The target was an HTH cro/C1-type domain-containing protein. Its binding site was largely helical, combining a nonpolar patch with a long helical surface bordered by charged residues. Structures and binding outcomes alike came from computation, and nothing was measured.

Target sequence: MSDEALVKRLKVIVKEHGGQLALAGAIGVDQGFISKVINKKQDVSYYLIRKLCFQLKYSPEWLILGTGDKKINKPESAKLITEIQMMRTEMDILHARMRAYEMEIKELKDQLLLGERKTG

Starting minibinder, 63 residues in two helices: SIEELKKKRQEDLLRGLRKIQKKFEKLAEKRKGSEEYRRQIRAFRALLAGEFEEAFAKFVRRT

Backbone model:
């Protein structure tokens, strides 16, 4: 997939929302993050695409592949978006679980270091 | 051991991802006769899986 084509579609979105600062505010991200992505200082992340799709209803097919309608606007789309947002919530919980496991393993490593001090 | 715990936690996370992906396939089945909605469901599935896979790779490296 060409990153240039994806950045071009992101620029369309930026223009529709009145600029980088306005878009950043609409999806709750730092304006500097948008600027770096648009200027190719940083790769387009799945995080940014997810925010555009879930919060502003852009089609992930259009944004990622360049095919189909730009927005999810059809009458059946409201139900689709609701069900997908429920699945996004489950993904958020899974991400939180992963962060908790990272902390758990760090704490266990710290406990093992204390045990090594006792024996050595 | 820490290595056994890491493996157990990795398996749990991948099981969680597979469970959510299965729910996406059920959603795709509900949209029988609408290829546009199937494409969108599968596009959202790919989007969310990609985001998770990036985070999971970091988790594996960091632990």
């Amino acid at each position: 997939m060409s990153d240039e084509a994806l950045v071009k579609r992101l620029k369309v979105i930026v223009k529709e929302h009145g600029g980088q600062l306005a878009l950043a505010g609409a999806i709750g991200v730092d304006q500097g993050f948008i600027s770096k992505v648009i200027n190719k200082k940083q790769d387009v992340s799945y995080y940014l695409i997810r925010k555009l799709c879930f919060q502003l209803k852009y089609s992930p097919e259009w944004l990622i592949l360049g095919t189909g309608d730009k927005k999810i606007n059809k009458p059946e789309s409201a139900k689709l978006i609701t069900e997908i947002q429920m699945m996004r919530t489950e993904m958020d919980i899974l991400h939180a679980r992963m962060r908790a496991y990272e902390m758990e393993i760090k704490e266990l490593k710290d406990q093992l270091l204390l045990g090594e001090r006792k024996t050595g | 051991s820490i290595e056994e715990l890491k493996k157990k936690r990795q398996e749990d996370l991948l099981r969680g991802l597979r469970k959510i992906q299965k729910k996406f396939e059920k959603l795709a089945e509900k949209r029988k006769g609408s290829e546009e909605y199937r494409r969108q469901i599968r596009a959202f599935r790919a989007l969310l899986a990609g985001e998770f896979e990036e985070a999971f790779a970091k988790f594996v490296r960091r632990t």

The first design combined I2G and K23Y, and predicted affinity was about the same as at the start. Glycine gave up the contacts of binder I2 with target K109 and L112 and only grazed L108. Tyrosine stayed against target M87 but lost the salt bridge to E90. The starting sequence remained the working design.

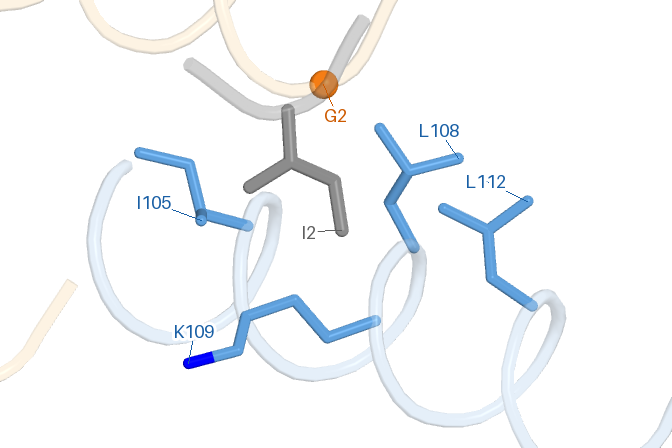
Binder I2G near target L108, K109 and L112, with the old side chain in gray, the new one in orange and target residues in blue. In every panel, a dashed line is a polar contact in that particular model; the text goes by what most predictions agree on, which may be fewer bonds.

With L13R, the modelled interaction got weaker. Leucine had lain against target R97, M98 and Y101, whereas arginine kept only M98, and the salt bridge from binder R9 to target E104 disappeared. A long, charged side chain probably fitted this surface less well than compact, branched leucine.

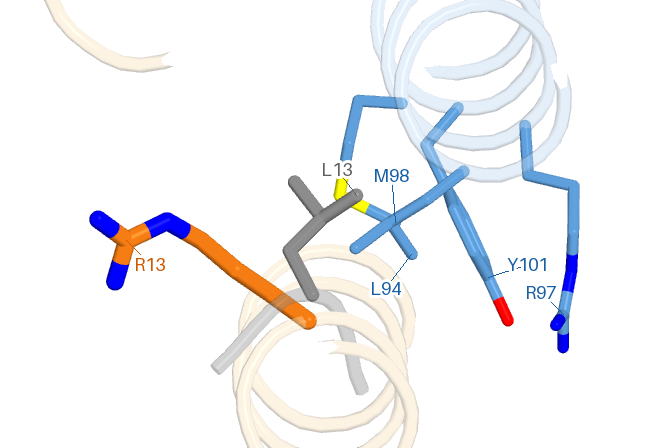
Binder L13R with target L94, R97, M98 and Y101.

E36Q with F44Y left predicted binding essentially unchanged. Neutral glutamine lost the salt bridge to target K74. Tyrosine lost target C53 but still met F54, P60 and I84, suggesting that this nonpolar patch accepted either aromatic ring.

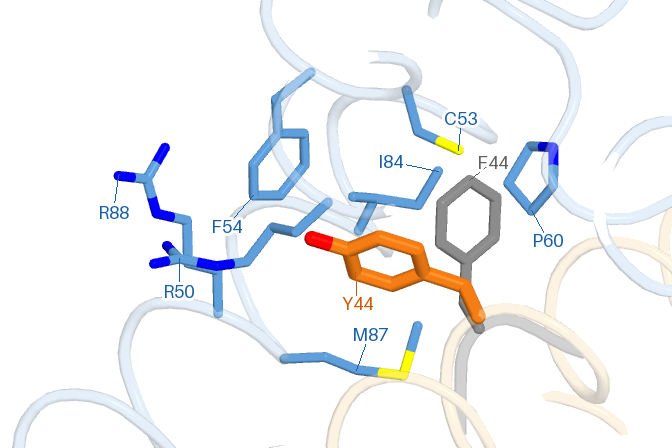
Binder F44Y among target C53, F54, P60 and I84.

K8E was neither favored nor disfavored by the calculation. Neither side chain made steady contact with the target, consistent with a tolerated charge reversal away from the interface.

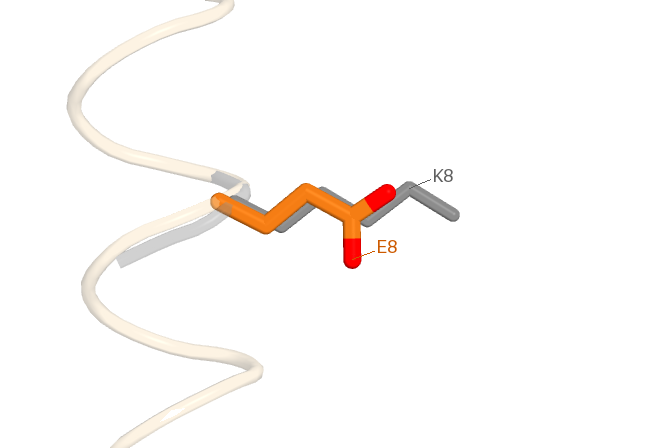
Binder K8E, with no target residue close enough to draw.

Pairing R39D with F44Y made little difference to predicted affinity. Aspartate replaced a salt bridge to target E61 with a close approach of like charges, while tyrosine exchanged target C53 for I72. Any repulsion was apparently small or offset elsewhere.

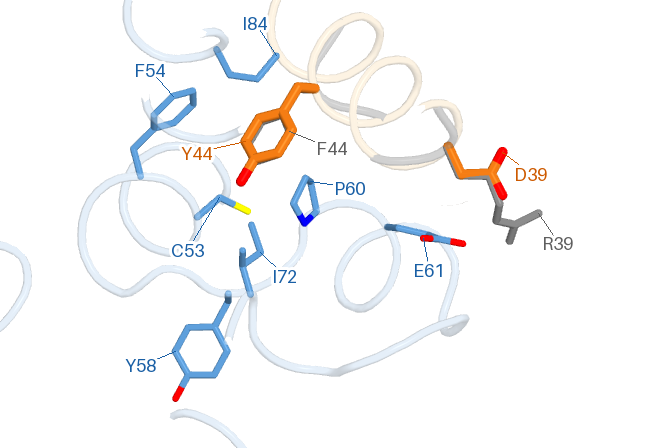
Binder F44Y and R39D with target C53, F54, P60, E61, I72 and I84.

The modelled interaction held steady with L27V and R62V. The smaller valines still reached the original partners, target E83 and E102 respectively, which may explain why shortening both side chains was tolerated.

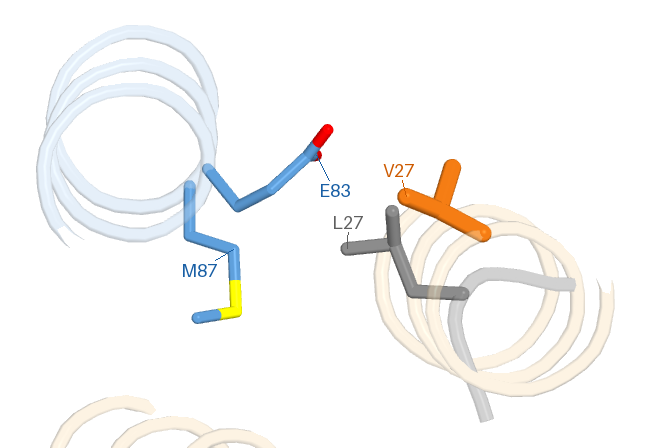
Binder L27V beside target E83 and M87.

A46N and G50V together had no clear effect on predicted binding. Binder position 46 stayed out of the interface, while valine turned a glancing approach to target Y46 into a full contact. The added nonpolar surface brought no evident benefit, and the working design was still the starting sequence.

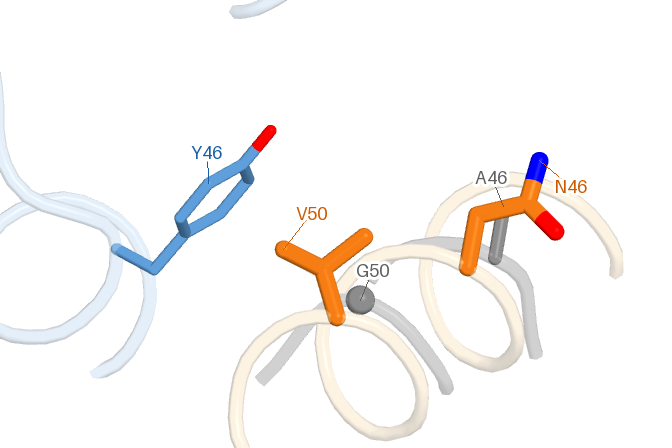
Binder G50V and A46N with target Y46.

The design carrying L17Q and K26E was predicted to improve binding. Leucine had rested on target M91, whereas polar glutamine only brushed L94, and binder position 26 had no steady partner before or after. Elsewhere, binder F44 gained target L80, binder L47 gained target P60, and binder L48 moved from target M91 to M87. The second helix may have settled more closely, but the effects of the two mutations could not be separated. Both were carried into the working design.

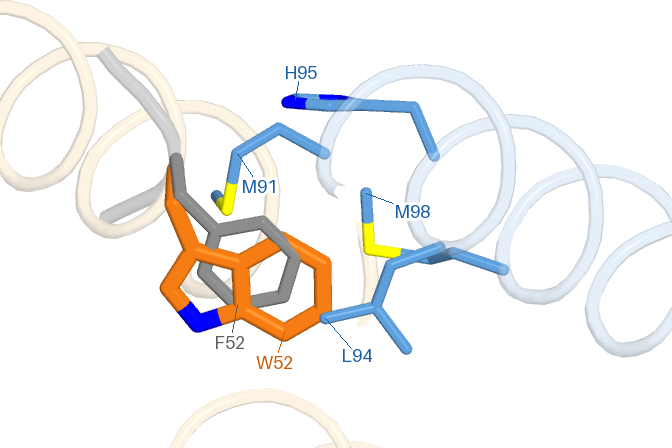
Binder F52W with target M91, L94, H95 and M98.

That substitution, F52W, belonged with T63I to the preceding design, which was made from the starting sequence and had about the same predicted affinity. Tryptophan kept the contacts of phenylalanine with target M91, L94, H95 and M98, suggesting room for a larger ring. Isoleucine retained target E102 and I105, along with a backbone hydrogen bond to K109 that needed no particular side chain. Neither mutation was kept, so the working design held only L17Q and K26E.

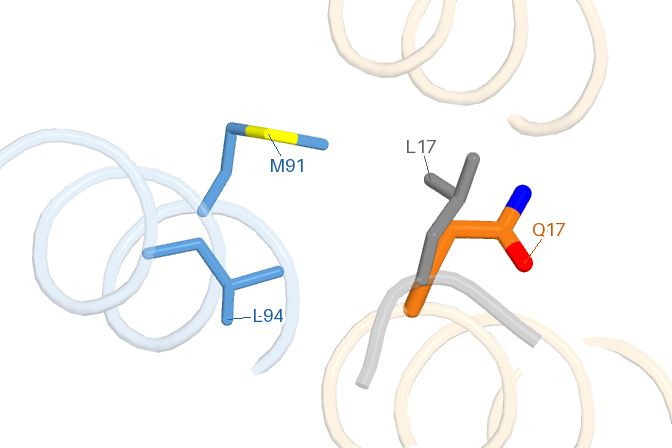
Binder L17Q beside target M91 and L94.

Adding E36Y and E54F to this working design lowered predicted affinity. Binder E36 had no steady partner by then, and tyrosine reached target K74. Phenylalanine, however, only skimmed target Y46, against which binder E54 had rested, and binder I20 and L48 both lost target M87. The bulky rings may have disturbed the fit, though neither was tested alone.

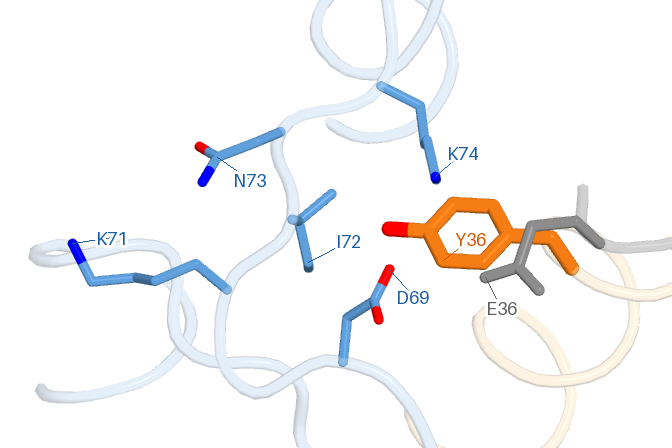
Binder E36Y near target D69, I72 and K74.

R45A was disfavored by the calculation. Neither arginine nor alanine touched the target steadily, so direct contacts did not explain the result. Binder I20 lost target M87 and binder F44 lost target L80, while other contacts formed, hinting at an indirect effect on how the helices sat.

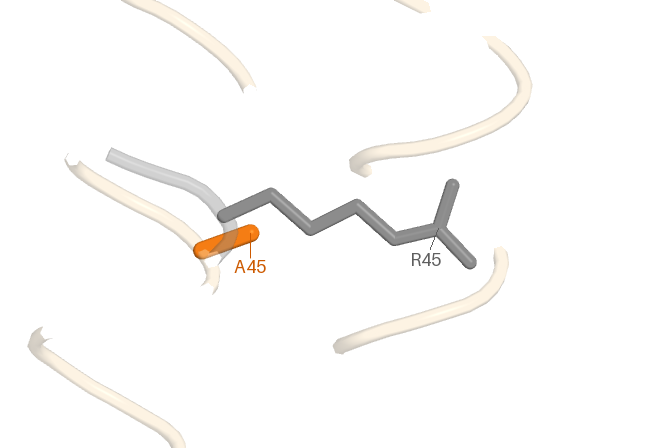
Binder R45A, with no target residue near enough to show.

With R39A and L48V, the modelled interaction got much weaker. Alanine still touched target E61 but could not form the salt bridge, and valine met target M91 in place of M87. Binder I20 and L27 also lost target M87. Valine is shorter than leucine and less suited to a helix, which may have contributed, but its effect was not isolated from that of the lost charge.

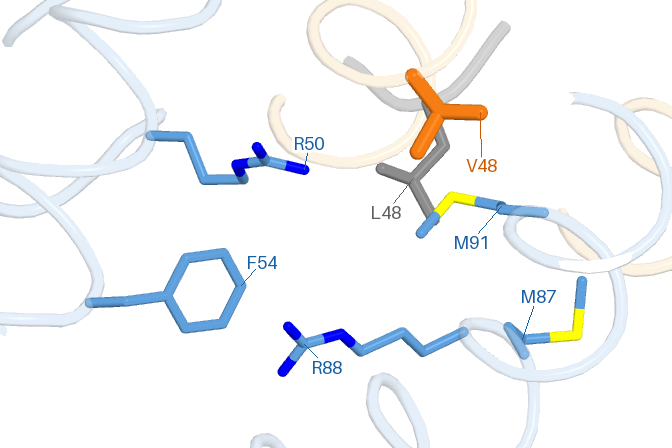
Binder L48V among target R50, F54, M87, R88 and M91.

K6A was predicted to impair binding. It removed a positive charge close to target K109, but alanine scarcely reached target I105, against which lysine had lain. The hydrocarbon stem of lysine may have been worth more than the repulsion cost.

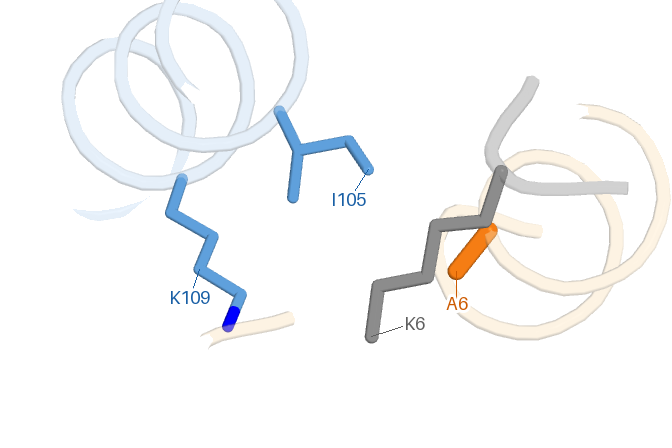
Binder K6A with target I105 and K109.

Predicted affinity was higher with R38Q. Neither residue had a steady target partner, although binder E36 regained target K74, binder L48 regained target M91, and binder F44 lost target L80. These shifts offered no clear explanation, and the effect was presumably indirect. R38Q joined L17Q and K26E in the working design.

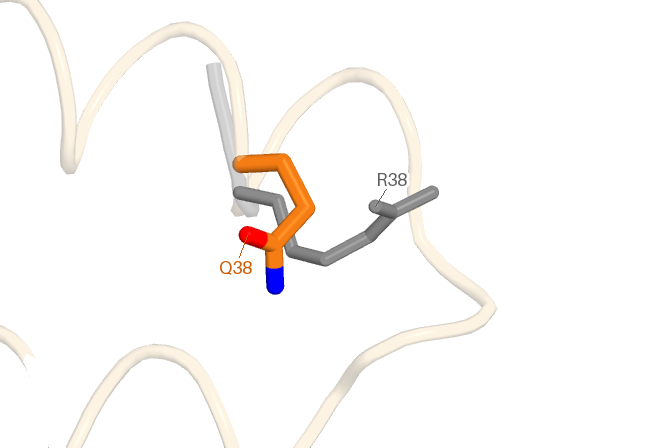
Binder R38Q, with no target residue within drawing range.

K8E combined with R45A was strongly disfavored by the calculation. Neither position engaged the target steadily before or after mutation. Elsewhere, binder Y37 lost its hydrogen bond to target E83 and binder F44 lost target I81, suggesting a shift of the second helix.

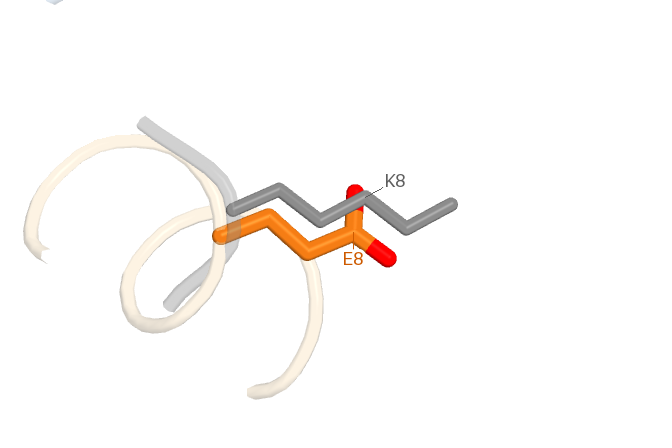
Binder K8E, with no target residue close enough to appear.

L13M gave a much lower predicted affinity. Methionine kept target M98 but lost Y101. As with arginine at this position, binder K6 lost target I105 and binder R9 lost its salt bridge to target E104. Because methionine is nonpolar, the two results suggested that the shape of leucine mattered beyond its lack of charge.

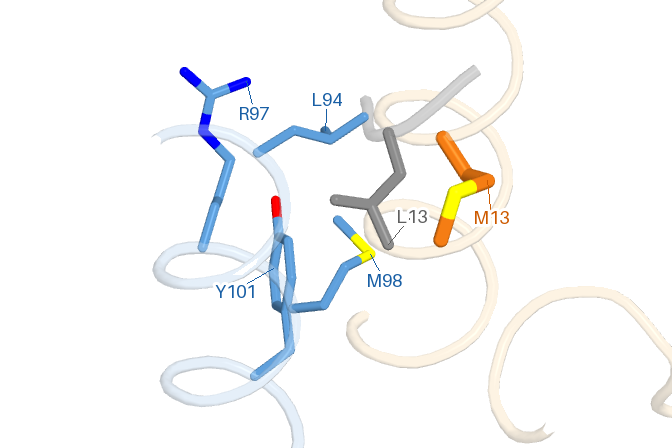
Binder L13M with target L94, R97, M98 and Y101.

R45A alone, now in the working design containing R38Q, made the modelled interaction much weaker. Position 45 again had no steady partner, and binder Y37 and F44 again lost their links to target E83 and I81, respectively. The large loss therefore did not require K8E. Arginine may have supported the binder's fold or charge balance, although the contacts did not establish this.

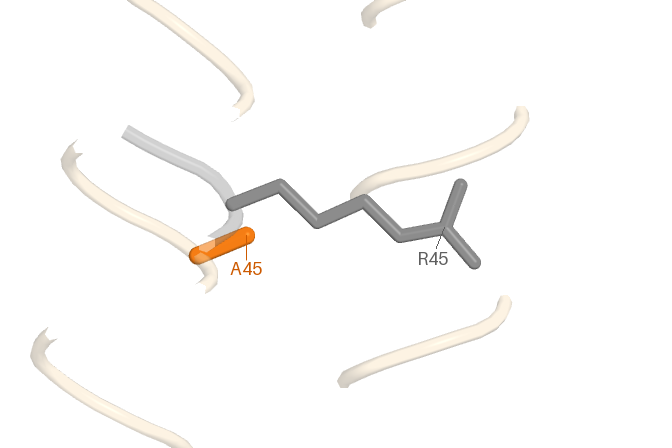
Binder R45A, with no target residue close enough to draw.

The best design overall carried L17Q, K26E and R38Q. The calculation strongly favored it over the start, and its interface was predicted with confidence.

Final sequence: SIEELKKKRQEDLLRGQRKIQKKFEELAEKRKGSEEYQRQIRAFRALLAGEFEEAFAKFVRRT

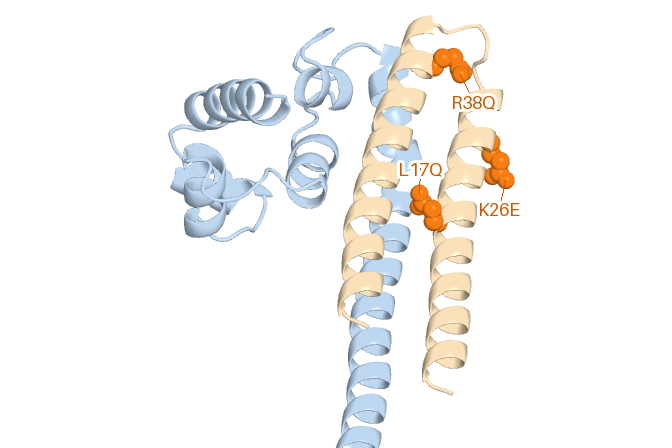
The final complex, with the target in pale blue, the binder in pale orange and the side chains changed by L17Q, K26E and R38Q as orange spheres.

Taken together, the predictions favored a binder with a nonpolar center and charged edges. Aromatic F44 and aliphatic L47 and L48 on the binder covered the target patch around C53, F54 and P60, while binder L13, F52, F56 and F59 gathered around target M98. Binder R9, D12 and E51 formed flanking salt bridges with target E104, R97 and R50, although these positions were never varied. In paired mutations, binder positions 44 and 52 accepted other aromatic rings.

On the binder, the predictions favored leucine at 13, lysine at 6 and arginine at 45, together with glutamine at 38 and the Q17 and E26 pair. They disfavored long, flexible replacements for L13, alanine at 6 or 45, and the combinations E36Y with E54F and R39A with L48V. Positions without steady target contact could not be assumed free to change, since mutations there moved predicted affinity in both directions.